# Nanobody variants against a copper-binding protein

The target is a copper-binding protein from Pseudomonadota.

Target sequence: MKKMIVLIAALTLSAPLYAQPAAPAAAAASVMSDGVVRKIDTSTNKITLKHGPIANLDMPGMTMVFRVVSPTLLNNVKVGDTVKFRVEKINGAMTVMDIQPVK

Starting nanobody, numbered sequentially along the chain: EVQLVESGGGLVQPGRSLTLSCAASGFISGTHADGWYRQAPGKQRELVAAIAGSYTYYIDSVRGRFTISRDNAKNSIYLQMNSLRPEDTALYYCAREVWPPGTLDSYAYWGQGTQVTVSS

Modelled complex:
């Protein structure tokens, strides 16, 4: 759950003068978070991460299980990997939107 | 050094309740998250519930039946287990994950475990 209300206005076009939406407060930007893969469950499309703070959720470091937005995200990681990942709350569930091993 | 001691396990009938307690001792610097894990015979240890700050997490099989809580004044972590089922039978462990200031590396401290057996 985000702590700030997003303020949205209008969109731009190529021809007429147009007001853009006021940008959300700076705290609304999504950021990558750090973690270590503890368990992968391909049958339920879930991943257990020991993660550091998740800034866009104001969540401290902990270990928990996340859904993944697409099963294909699990193909690029394995148990024990250090990863960077992005999380959003989708329909009340903490969901990994992107995850990549750290090079 | 952190030490964790679990208590409150036992033999109970299906549908009954138990409260597990975990007394933590020792001082840490930084942040921490606490959790309950369980291991049934022949199975891998699995996360059951976790708590950090205002966040709690539960695996699906216990959501709505189990409640994790923490009493910071007593440095204690609890797991209220309601509507117990035979499949909840396991050795239950308390764990504390500690993040020293300025690092993403964490250290995990584990208790010895307390046995919960749910049987007719």
């Amino acid at each position: 759950m985000k702590k700030m209300i997003v303020l949205i206005a209008a969109l731009t076009l190529s021809a007429p003068l147009y007001a853009q939406p006021a940008a959300p407060a700076a705290a609304a930007a999504s950021v990558m978070s750090d973690g270590v893969v503890r368990k992968i469950d391909t049958s339920t499309n879930k991943i257990t991460l020991k993660h550091g703070p998740i800034a866009n959720l104001d969540m401290p470091g902990m270990t928990m299980v996340f859904r993944v937005v697409s099963p294909t995200l699990l193909n690029n990681v394995k148990v024990g990997d250090t990863v960077k990942f992005r999380v959003e709350k989708i329909n009340g569930a903490m969901t990994v939107m992107d995850i990549q091993p750290v090079k | 050094e952190v030490q964790l001691v679990e208590s409150g396990g036992g033999l109970v009938q299906p549908g009954r309740s138990l409260t597990l307690s975990c007394a933590a001792s020792g001082f840490i610097s930084g942040t921490h998250a606490d959790g309950w894990y369980r291991q049934a015979p022949g199975k891998q240890r699995e996360l059951v519930a976790a708590i950090a700050g205002s966040y709690t997490y539960y695996i699906d099989s216990v959501r709505g039946r189990f409640t994790i809580s923490r009493d910071n004044a007593k440095n204690s972590i609890y797991l209220q287990m309601n509507s117990l089922r035979p499949e909840d039978t396991a050795l239950y462990y308390c764990a504390r994950e500690v993040w020293p200031p300025g690092t993403l590396d964490s250290y995990a401290y584990w208790g010895q475990g307390t046995q919960v057996t749910v049987s007719s």

All structures and effects on binding described here are computed predictions, not measurements.

## Y57->H and S106->T

In the starting binder, Y57 of CDR2 rests against target M64 and V65, while S106 of CDR3 hydrogen-bonds to target K50. Mutating them to histidine and threonine is computed to be favorable, and this variant becomes the reference.

H57 keeps the packing and adds a hydrogen bond to the backbone of target V65, and T106 preserves the bond to K50. The added bond may explain the gain, although a paired change cannot establish that.

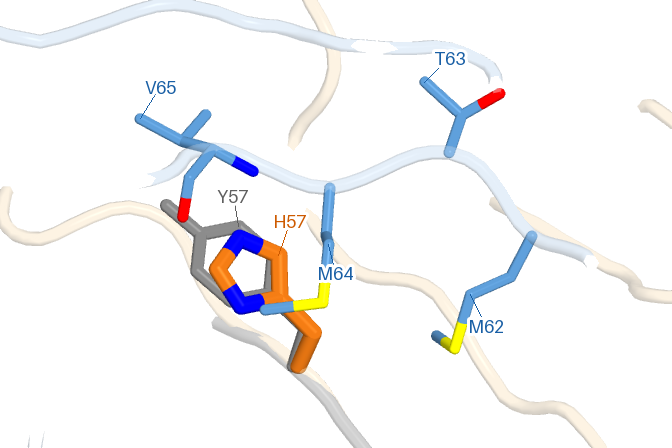
Y57->H beside target M62 to V65, with the old side chain gray, the new one orange and target residues blue. Only one of the repeated predictions is pictured each time, with dashes for its possible hydrogen bonds; the text counts only contacts that most of the models share.

## Y55->H and T106->Y

Binder Y55, in CDR2, lies against M59 and P60 of a target loop and hydrogen-bonds to the backbone of target L57. Binder T106 bonds to target K50. This pair of mutations is computed to be unfavorable, so the reference stands.

H55 retains the packing but bonds to the backbone of target D58 instead, while Y106 both bonds to and leans on K50. The shorter histidine may anchor the loop less well, or the bulk at 106 may carry a cost.

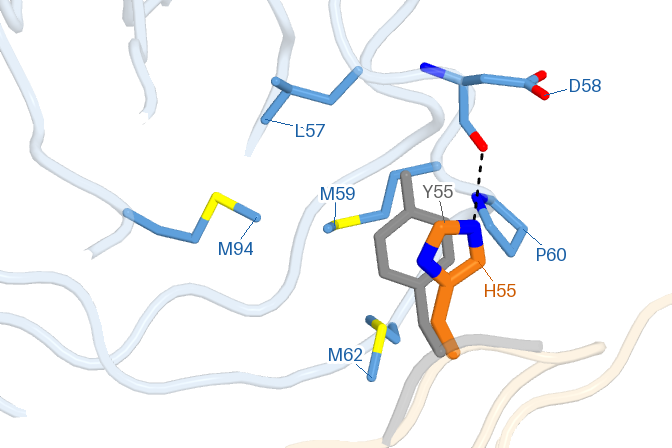
Y55->H beside target L57, D58, M59 and P60.

## Y55->F

Phenylalanine removes only the hydroxyl from Y55, the residue touching target L57, M59 and P60. The change is computed to be strongly unfavorable, and no reliable binding pose emerges. Since the ring remains, packing alone seems insufficient, and the hydroxyl probably supplies an important bond to the L57 backbone.

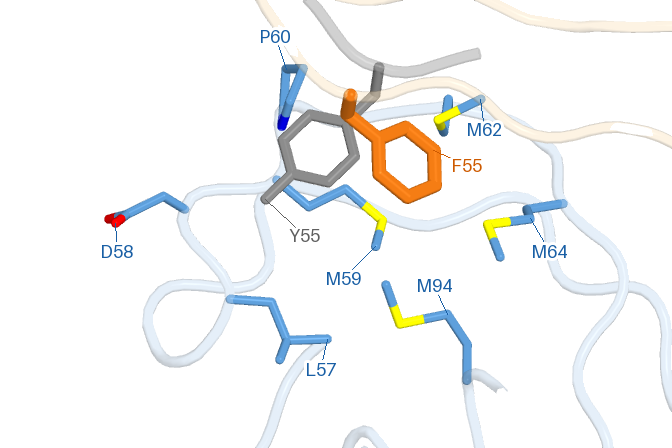
Y55->F near target L57 to P60.

## H57->N and E97->H

Binder H57 contacts target M64 and V65, and E97, in CDR3, lies against target K50 and hydrogen-bonds to T63. Replacing both is computed to be highly unfavorable, leaving the binder's placement uncertain. Asparagine offers less packing surface than a ring, and histidine at 97 removes a negative charge near a lysine. Either loss could be responsible.

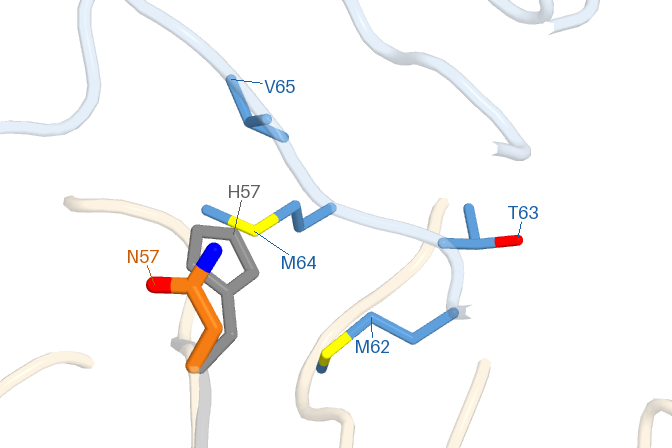
H57->N overlaid on the reference pose, near target M62 to V65.

## W99->A

The large ring of W99, in CDR3, sits against target G61. Cutting it back to alanine is computed to be very unfavorable and yields no dependable complex. Glycine leaves the backbone exposed for a flat ring to cover, which a methyl group probably cannot do.

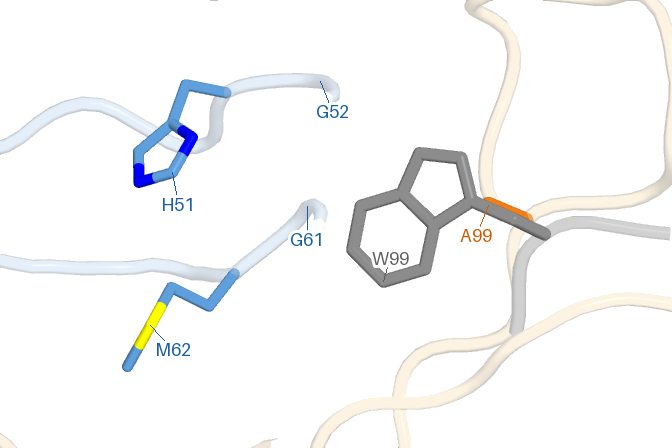
W99->A overlaid on the reference pose, near target G61 and M62.

## Y55->N and W99->Y

These mutations alter two aromatics on the same target loop: binder Y55 meets L57, M59 and P60, and binder W99 meets G61. Together they are computed to be strongly unfavorable, with no trustworthy pose. Asparagine can hydrogen-bond but may lack the necessary reach. The effect of Y99 cannot be separated here.

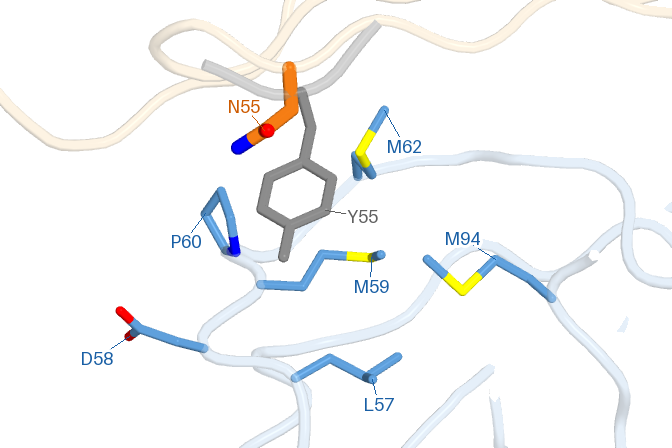
Y55->N overlaid on the reference pose, near target L57 to P60.

## A50->V and Y55->S

Binder A50 only grazes target M62 and T63, whereas Y55 holds the target loop at L57, M59 and P60. Enlarging the first and shrinking the second is computed to be unfavorable by a wide margin. The new contacts are uncertain, but serine likely falls short of the loop, and valine might add crowding.

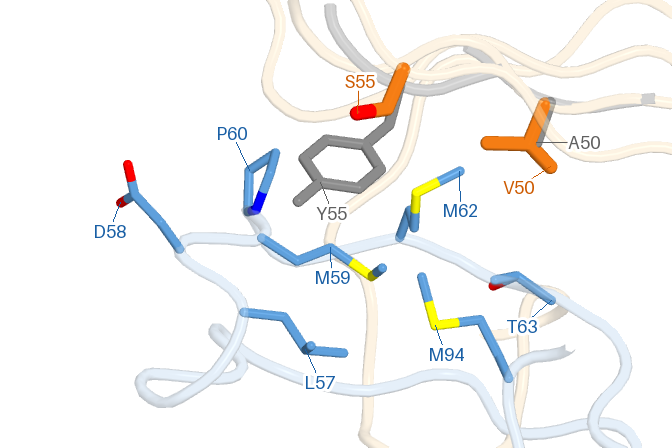
A50->V and Y55->S overlaid on the reference pose, near target L57 to P60, M62 and T63.

## Y55->V and H57->Q

Both CDR2 residues combine packing with a backbone hydrogen bond, Y55 to target L57 and H57 to target V65. The double mutation is computed to be highly unfavorable, and the binder finds no convincing position. Glutamine could still form a bond, but the valine side chain cannot, and losing both rings probably weakens packing.

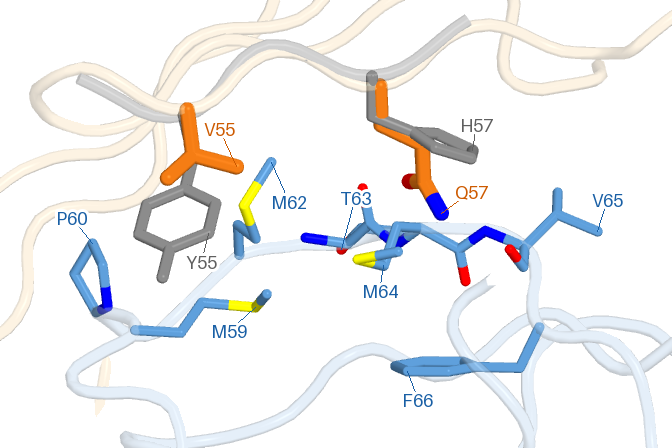
Y55->V and H57->Q overlaid on the reference pose, near target M59, P60, M64 and V65.

## Y55->H and E97->R

Binder Y55 bonds to the target L57 backbone, while E97 bonds to target T63 and touches K50. With histidine and arginine in their places, the variant is computed to be very unfavorable and has no reliable pose. H55 accompanies a milder loss when paired with Y106, so suspicion falls on R97, which would bring a long, positive side chain toward target K50.

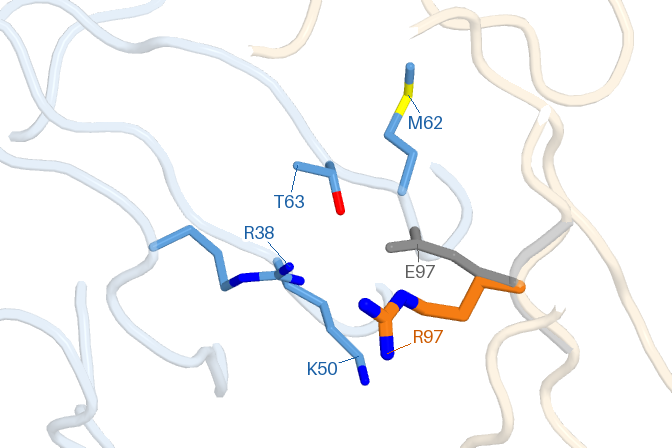
E97->R overlaid on the reference pose, near target K50 and T63.

## W99->S

Serine replaces the binder ring that covers target G61. This mutation is computed to be strongly unfavorable, without a dependable set of contacts. As with alanine, the likely problem is lost surface, for which a short polar group does not compensate.

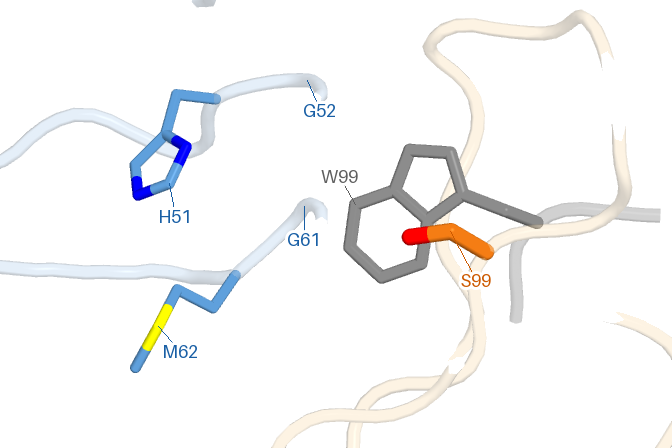
W99->S near target H51, G52, G61 and M62.

## W99->Y and T106->S

Binder W99 rests on target G61, and T106, which returns here to serine, bonds to target K50. The combination is computed to be favorable and joins H57 in the new reference.

Y99 fits against target K50, G61 and M62 and hydrogen-bonds to the M62 backbone, while S106 maintains the K50 bond. Tyrosine plausibly helps by combining a ring with a well-placed hydroxyl, though serine may contribute. The result also suggests that N55 is the main liability in the earlier variant containing Y99.

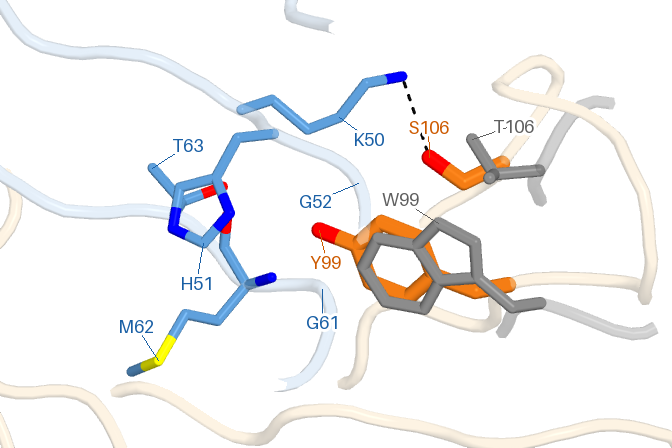
W99->Y and T106->S near target K50, G61 and M62.

## Y55->I and I59->L

In this reference, binder Y55 lies along target D58 to P60 and bonds to L57, while binder I59 just brushes target V65. Mutating both is computed to be highly unfavorable, and the complex is poorly defined. Isoleucine lacks both ring and hydroxyl, making it the likelier cause.

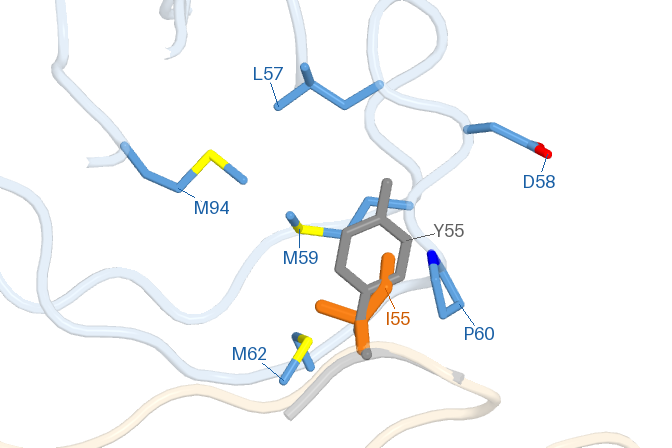
Y55->I overlaid on the reference pose, near target L57 to P60.

## Y55->W and Y99->E

Each binder tyrosine lies on the target loop and bonds to its backbone, Y55 at L57 and Y99 at M62. Exchanging them for tryptophan and glutamate is computed to be very unfavorable, with no credible pose. Tryptophan may misplace its hydrogen-bond donor, and glutamate substitutes a charge for a packing surface.

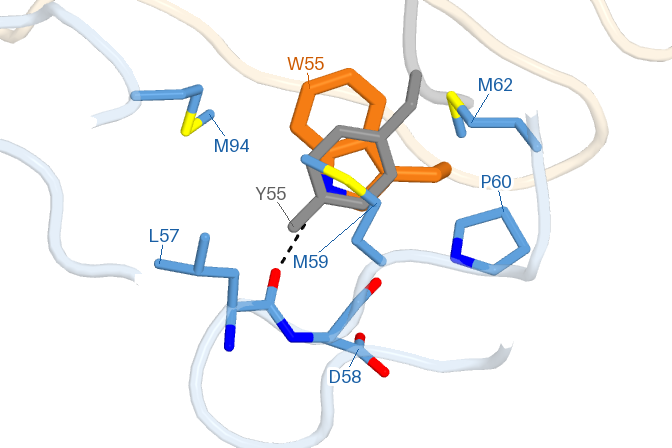
Y55->W near target L57 to P60.

## Y55->L

Leucine takes the place of Y55 alongside target L57 to P60. On its own, this mutation is computed to be strongly unfavorable and leaves the pose unresolved. Like the phenylalanine result, it suggests that hydrophobicity is not enough here.

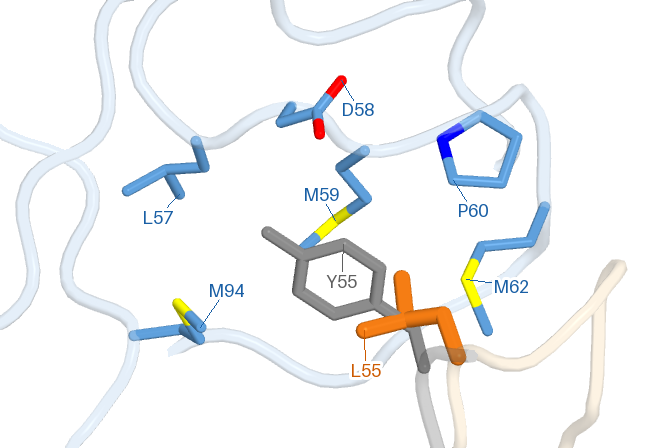
Y55->L near target L57 to P60, M62 and M94.

## P101->G

Binder P101, in CDR3, makes no lasting contact with the target. Its mutation to glycine is computed to be strongly favorable and is carried into the reference.

G101 makes no steady contact either. However, binder L104 gains packing against target V36, K50 and H51, while binder Y55 loses its contact with target D58. Proline restricts backbone angles and glycine permits many, so CDR3 may now adopt a shape that seats L104 better.

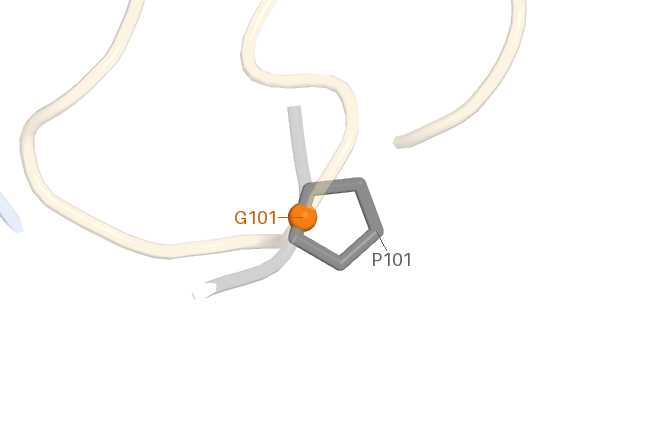
P101->G, with no target residue close enough to be drawn.

## A33->L and L104->R

Binder A33, in CDR1, touches target M62. Binder L104 nestles among target D34, G35, V36, K50 and H51, with a backbone hydrogen bond to K50. The two mutations are computed to be highly unfavorable and give no reliable placement. Leucine may crowd M62, while arginine, despite the nearby D34, may fit poorly beside K50.

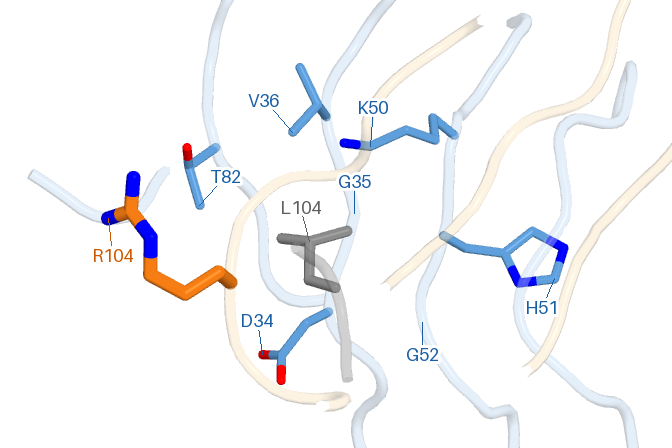
L104->R overlaid on the reference pose, near target D34, V36, K50 and H51.

## A33->T and Y99->H

Both binder residues meet target M62: A33 packs against it, and Y99 bonds to its backbone while covering G61. This variant is computed to be unfavorable by a large margin, and its contacts remain uncertain. Branched threonine may be too bulky, or histidine too short to reproduce the tyrosine's bond.

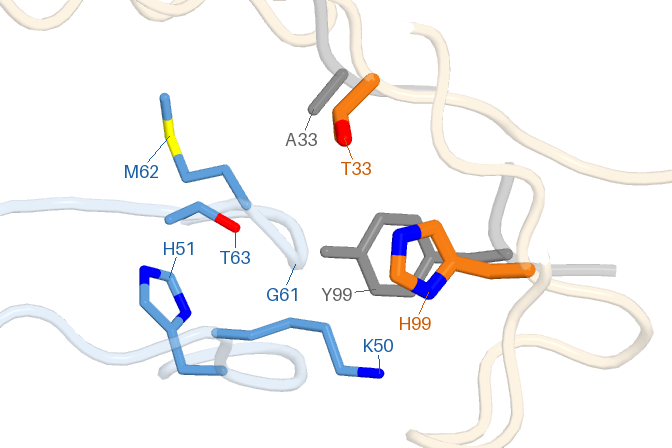
A33->T and Y99->H near target G61, M62 and T63.

## E97->D and L104->H

Binder E97 now bonds to both the backbone and side chain of target T63, and L104 occupies the patch around target V36 and H51. Changing both is computed to be very unfavorable, with no dependable pose, so the reference is retained. Aspartate keeps the charge but may not reach T63, and histidine may be too polar for leucine's site.

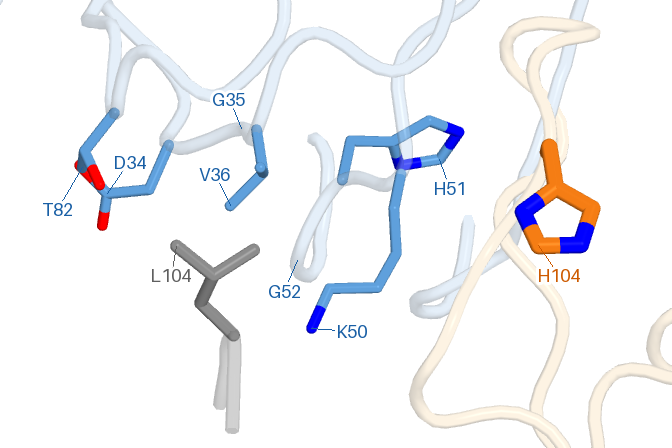
L104->H overlaid on the reference pose, near target D34, V36, K50 and H51.

## What the predictions favor

The best design carries Y57->H, W99->Y and P101->G, which together are computed to be strongly favorable relative to the start.

Final sequence: EVQLVESGGGLVQPGRSLTLSCAASGFISGTHADGWYRQAPGKQRELVAAIAGSYTHYIDSVRGRFTISRDNAKNSIYLQMNSLRPEDTALYYCAREVYPGGTLDSYAYWGQGTQVTVSS

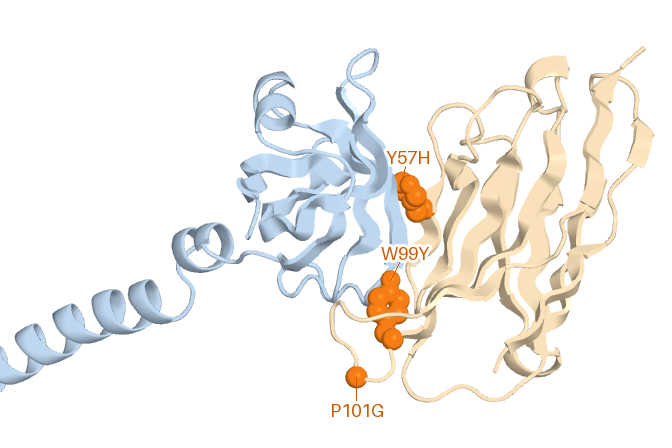
The final complex, with the target pale blue, the binder pale orange and side chains that differ from the start as orange spheres.

The predictions favor rings that pack on the target from L57 to V65 while hydrogen-bonding to its backbone. Binder Y55 bonds to L57, Y99 to M62 and H57 to V65. The evidence is firmest at 55, where every variant lacking tyrosine fares worse, even when only the hydroxyl is removed.

In CDR3, the preferred design has glutamate at 97 to reach target T63, leucine at 104 against target V36, K50 and H51, and a flexible glycine at 101. Serine and threonine at 106 both bond to target K50. Binder A33 and A52 offer small surfaces to target M62, and I59 rests on V65. The framework also takes part, though it is never varied: L47 packs against target T63 and M64, and D60 forms salt bridges with target K46 and R67.

The predictions argue against replacing Y55, putting a small residue at 99 or keeping proline at 101. Less certainly, because the evidence comes from paired mutations, they also disfavor bulk at 33, a shorter or positive side chain at 97, and polar or charged residues at 104.